An exposed β-strand is an awkward thing to bind: its backbone needs hydrogen-bond partners in register, while the side chains around it mix small hydrophobic patches with charges. That is the problem posed by this site on a STAS/SEC14 domain-containing protein from Xanthomonadaceae.

Target sequence: MEQKDYSIAFARLNGGLSATVRGERTLGNTVAYWERILEQIREQRPRWVYLCDLLSGDELAISEWRALVETMKGRGLEGLRIAHVKPNGMDHLEYCEIFAREAGIDARAFSDAGVADRWLRYGVDEESA

Starting minibinder, 85 residues: MKLIVKVYKGKKFLDEFEVDADKITEEDYKKMLKMFRKNGFKIKDLEEAKEMIEMAVYMMKNLGAKPVNIEQKDYSILFYDEEEN

All structures and outcomes here express a model's prediction of the interface, and none is a laboratory measurement.

The starting binder lays its third strand along the target's. Binder Asn69 and Glu71 pair backbone to backbone with target Phe10 and Ile8, and Glu71 also forms a salt bridge to Arg36 on a target helix. Binder Ile70 and Gln72 rest against target Ala9 and Ser7. Each design edits the template, meaning the best design so far.

P67E is predicted to stabilize the complex. Like the proline before it, Glu67 on the binder's third strand only grazes target Phe10, Ala11 and Arg12, so contacts do not explain the gain. Plausibly it helps to restore a backbone NH and put an acid near an arginine. This design becomes the template.

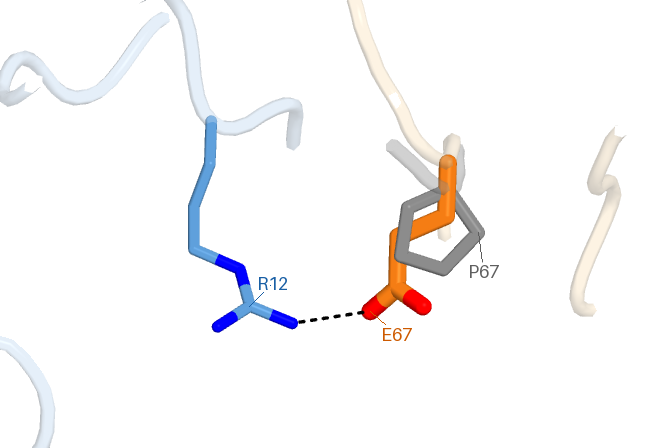
P67E beside target Arg12, with the old side chain gray, the new one orange and target residues blue. Dashes in these pictures mark polar contacts in a single prediction; a bond that most other predictions lack is treated as absent in the text.

A65T/N69Y/I70P/K73A underperforms badly in silico, and the model cannot place the binder reliably. The template's positions 69 and 70 lie in the paired strand, opposite target Phe10 and Ala9. Proline could distort that stretch, though the two loop edits may share the blame.

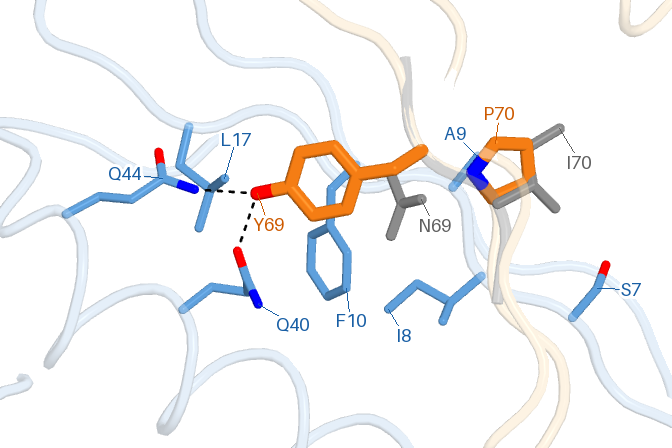
N69Y and I70P with target Ser7 to Phe10, Gln40 and Gln44.

L63N/A65Q/K66P/E71A is expected to be a much weaker binder, again without a dependable pose. Alanine cannot make Glu71's salt bridge to target Arg36, and proline enters the strand near target Arg12. Either could be costly, and the loop edits near target Leu13 cannot be cleared.

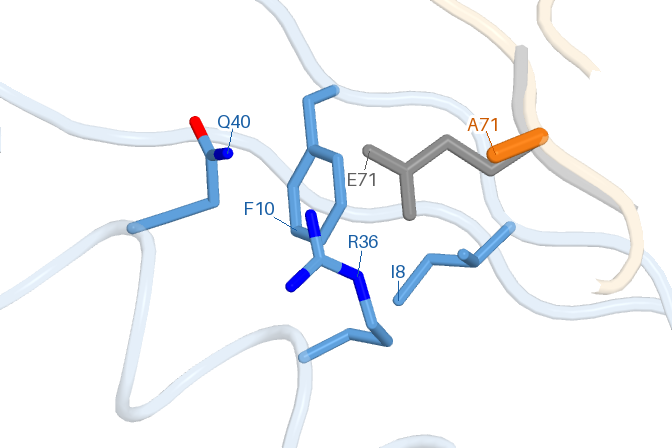
E71A laid onto the earlier pose, with target Ile8, Phe10 and Arg36.

K66E/V68M/N69M/E71K is predicted to diminish binding sharply. No trustworthy arrangement emerges from these four strand edits. The charge reversal is a natural suspect, since Lys71 would face target Arg36 where an acid used to be.

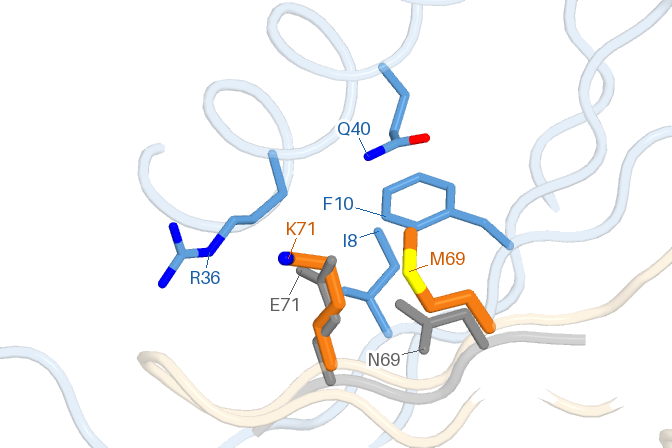
E71K and N69M with target Ile8, Phe10 and Arg36.

With K6E/M59L/A65P/I70V, the complex is predicted to be greatly destabilized. Leu59, in the binder's second helix, loosens methionine's contact with target Ala11. Yet Val70 still meets target Ala9, Pro65 settles against target Ala11 and Leu13, and binder Glu51 gains a salt bridge to target Arg22. Binder position 6 stays outside the interface. The contacts do not account for so large a loss.

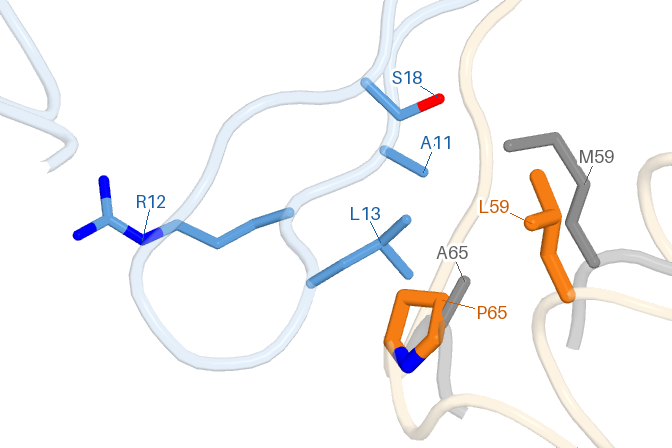
A65P and M59L with target Ala11, Arg12, Leu13 and Ser18.

L63Y/K66R/E67Y/E71D falls far below the template in silico, leaving the binder's position uncertain. Asp71 retains the charge but is a methylene shorter, so it may struggle to reach target Arg36 or cover Phe10. The design also gives up the useful Glu67, which clouds that reading.

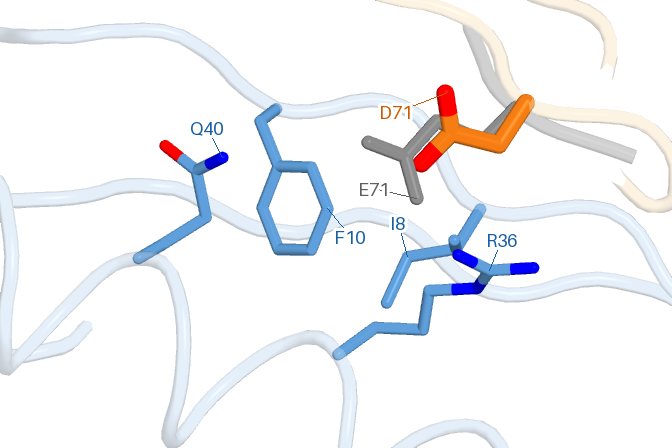
E71D with target Ile8, Phe10 and Arg36.

I70L leaves predicted binding essentially unchanged. Leucine covers target Ala9 as isoleucine does, and binder Leu63 moves closer to target Leu13. Either aliphatic shape seems to suit this small patch, and the template keeps Ile70.

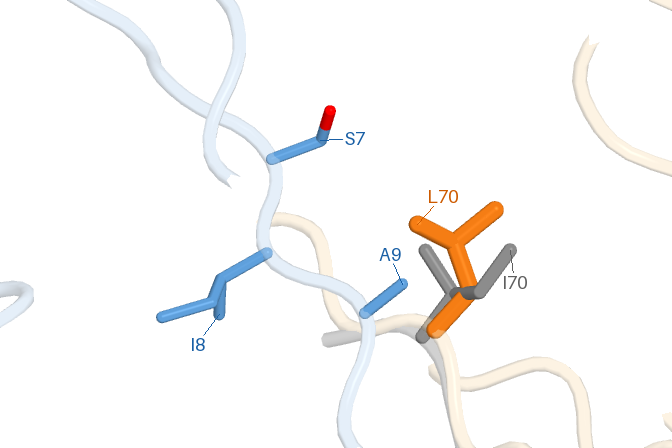
I70L with target Ser7, Ile8 and Ala9.

K12E/Y58D/N69Y/K73G performs on a par with the template in silico and is not adopted. Tyr69 preserves the hydrogen bond to target Phe10, which uses only the backbone. Gly73 gives up faint contact with target Gln3 and Asp5, while binder positions 12 and 58 have no steady partner. N69Y therefore looks an unlikely cause of the earlier collapse involving I70P.

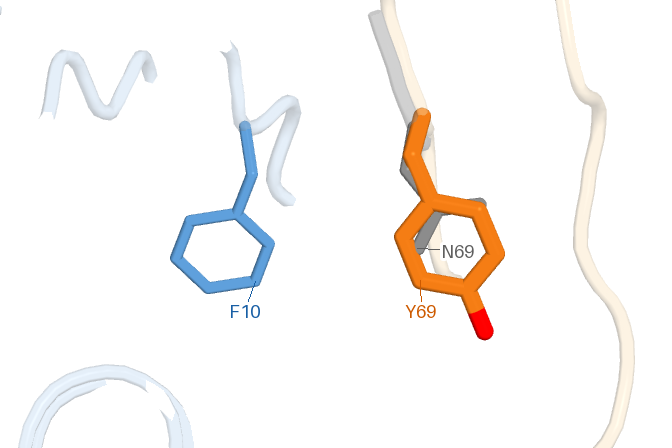
N69Y beside target Phe10.

T25D/K66Y is predicted to boost binding greatly. Where Lys66 merely brushed target Arg12, Tyr66 lies against Arg12 and Leu13 and pairs with the Arg12 backbone. Its neighbors tighten too: binder Glu67 now hydrogen-bonds to that backbone, and Val68 closes on target Ala11. Swapping a cation for a neutral ring beside arginine probably lets the pairing extend. Asp25, in a binder loop, has no steady target contact, but its contribution is not tested separately. Both edits enter the template.

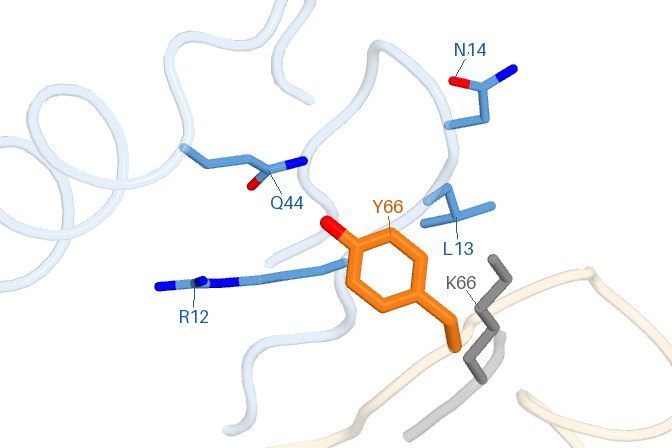
K66Y with target Arg12, Leu13, Asn14 and Gln44.

Y66F/V68A/Q72G/K73I is expected to bind far more weakly, and its pose is unresolved. The edits remove Tyr66's hydroxyl, shrink the side chains facing target Ala11 and Ser7, and forfeit the salt bridge this template makes from Lys73 to target Asp5. Glycine may also loosen the strand. The loss cannot be assigned to the hydroxyl alone.

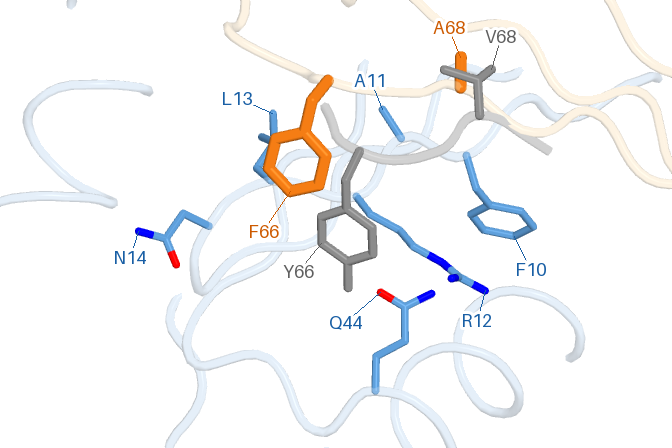
Y66F and V68A with target Phe10 to Asn14 and Gln44.

V68H/Q72K makes no appreciable difference to predicted stability. His68 only skims target Ala9 to Ala11, where valine sat snugly on Ala11, while Lys72 takes over glutamine's contact with target Ser7. Both positions appear to have some latitude, and the template stands.

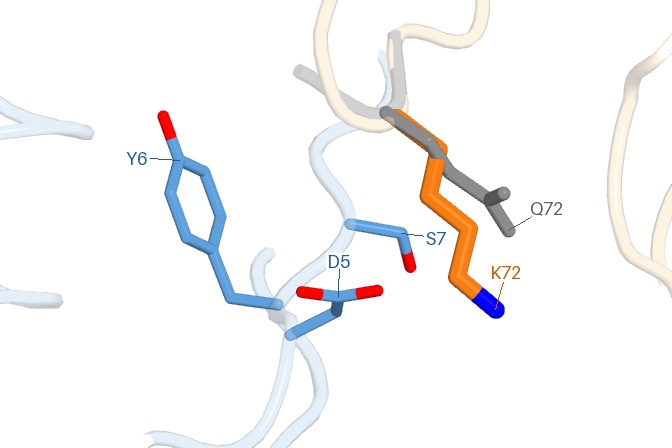
Q72K with target Asp5, Tyr6 and Ser7.

Y66P/E71A is predicted to destabilize the complex severely, and no reliable pose survives. Both ends of the paired stretch are affected: proline removes the ring and backbone NH beside target Arg12, and alanine removes the acid facing target Arg36. Their separate costs are unknown.

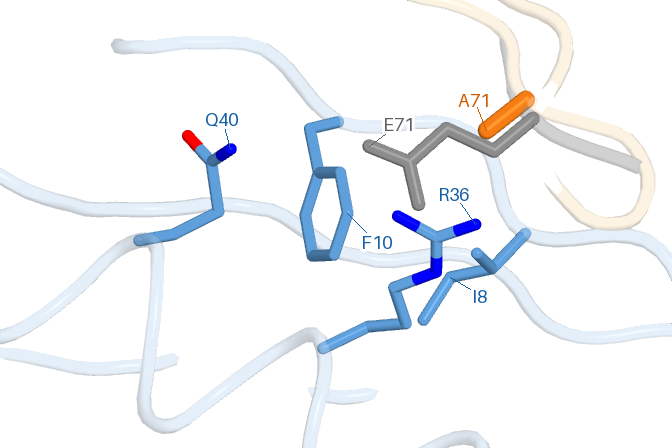
E71A with target Ile8, Phe10 and Arg36.

Y66I/E67D is expected to bind about as well as the template, which is retained. Ile66 loses target Leu13 but keeps both backbone and side-chain contact with Arg12. Asp67 preserves the backbone bond and salt bridge that the template's Glu67 makes with that arginine. Neither an aromatic ring at 66 nor the longer acid at 67 seems essential.

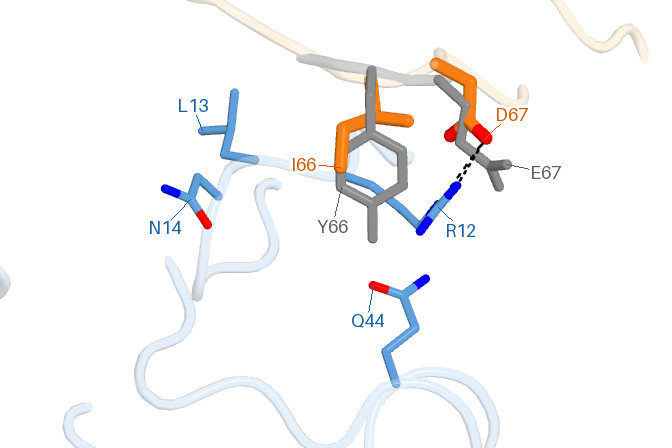
E67D and Y66I with target Arg12, Leu13, Asn14 and Gln44.

In silico, A65Q/E67I/V68Q/E71R underperforms by a wide margin, with no credible docking. It removes the acids paired with target Arg12 and Arg36, and would set an arginine against the latter. Lost charge complementarity is a reasonable inference, although glutamines also replace small nonpolar residues near target Ala11.

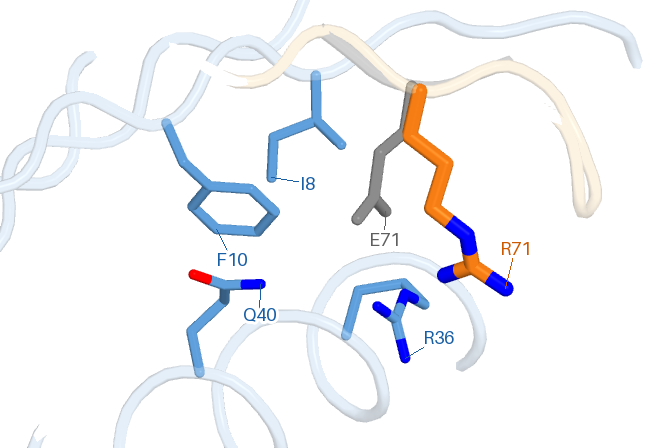
E71R laid onto the earlier pose, with target Ile8, Phe10 and Arg36.

V68I is neutral for predicted binding. Isoleucine sits on target Ala11 just as valine does, so the extra carbon apparently adds little. Val68 stays in the template.

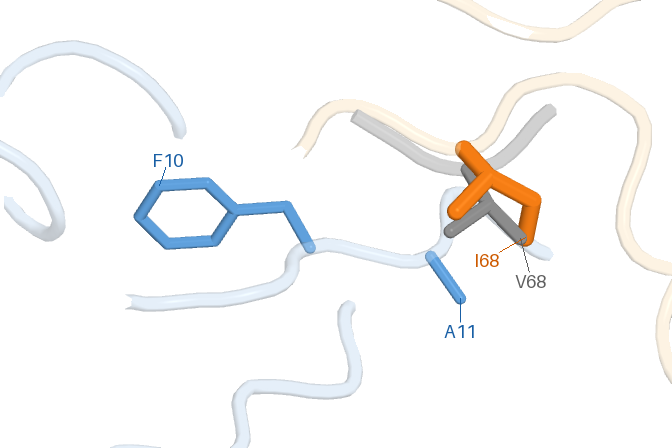
V68I with target Phe10 and Ala11.

G64Y/E67D matches the template in silico without replacing it. Asp67 again keeps its hold on target Arg12. Tyr64, in the binder loop before the strand, only glances off target Leu13, and new contact between binder Tyr66 and target Asn14 brings no evident reward.

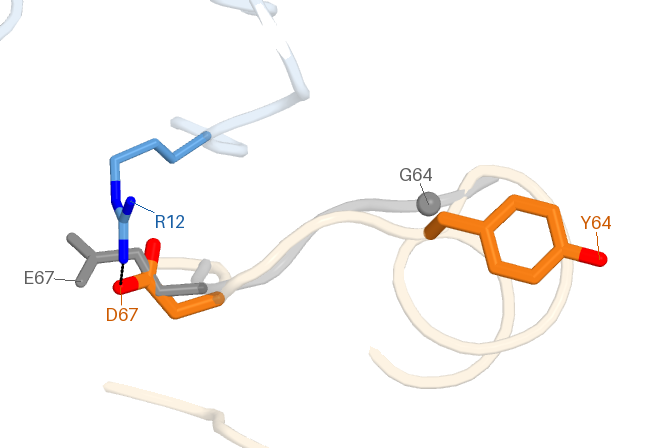
E67D and G64Y near target Arg12.

Y66L/L78Y is predicted to diminish binding. Leu66 keeps its contacts with target Arg12 but loses Leu13, and binder Glu67 fits less closely against Arg12. Ile66 also lost Leu13 without penalty, so that cannot be the whole explanation. Leucine may support the strand less well than β-branched isoleucine, or Tyr78, on the binder's fourth strand and clear of the target, may disturb the fold.

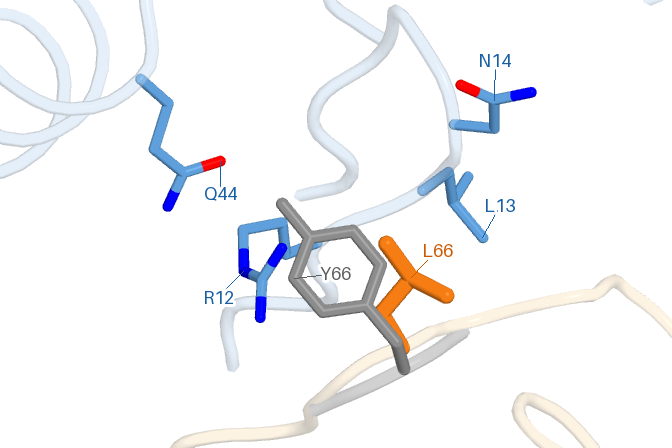
Y66L with target Arg12, Leu13, Asn14 and Gln44.

M55E/L63K/V68I/N69K outperforms the template in silico, and all four edits are kept. Met55, in the binder's second helix, hardly reached target Ala9, whereas Glu55 forms a salt bridge with target Arg22. That is the likeliest source of the gain, though it is not isolated. Ile68, neutral on its own, stays on target Ala11, and Lys63 remains marginal to target Leu13. Lys69 keeps the backbone bond to target Phe10 but brings a positive charge close to Arg36, a possible liability.

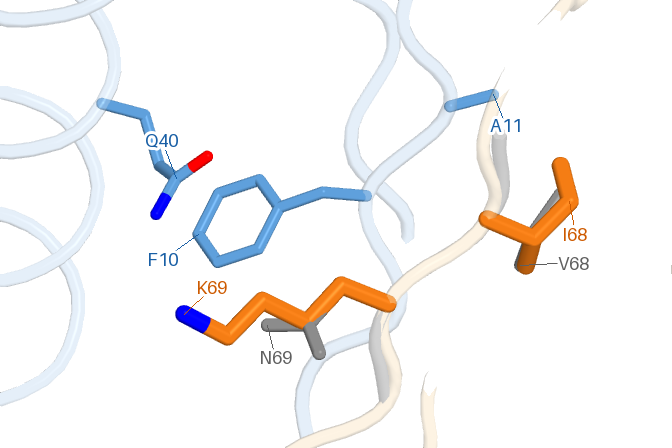
N69K and V68I with target Phe10, Ala11 and Gln40.

This last design is the best overall. It combines T25D/M55E/L63K/K66Y/P67E/V68I/N69K, has a confidently modelled interface, and is expected to be a much stronger binder than the start.

Final sequence: MKLIVKVYKGKKFLDEFEVDADKIDEEDYKKMLKMFRKNGFKIKDLEEAKEMIEEAVYMMKNKGAYEIKIEQKDYSILFYDEEEN

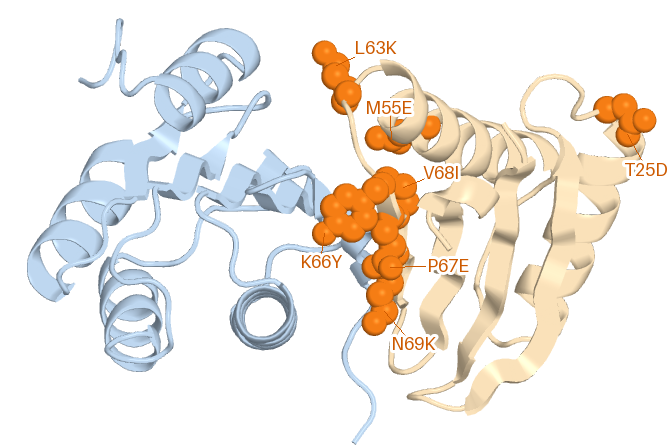
The final complex, with the target pale blue, the binder pale orange and side chains that differ from the start as orange spheres.

The predictions favor an unbroken binder strand from position 66 to 72, paired with the backbone of target Arg12, Phe10 and Ile8. They also favor acids facing the target's arginines: Glu71 for Arg36, Glu or Asp at 67 for Arg12, and probably Glu55 for Arg22. Position 66 does well with tyrosine or isoleucine against target Arg12. Valine or isoleucine at 68 suits target Ala11, with histidine tolerated, and isoleucine or leucine at 70 suits target Ala9. Position 69 accepts varied side chains, and 72 takes glutamine or lysine beside target Ser7.

The predictions argue against proline in the pairing strand and against replacing Glu71, even with aspartate. Every design that alters Ala65 also fares much worse. The warnings about positions 65 and 71 rest entirely on designs with several edits, so those residues are best preserved until single edits show what each contributes.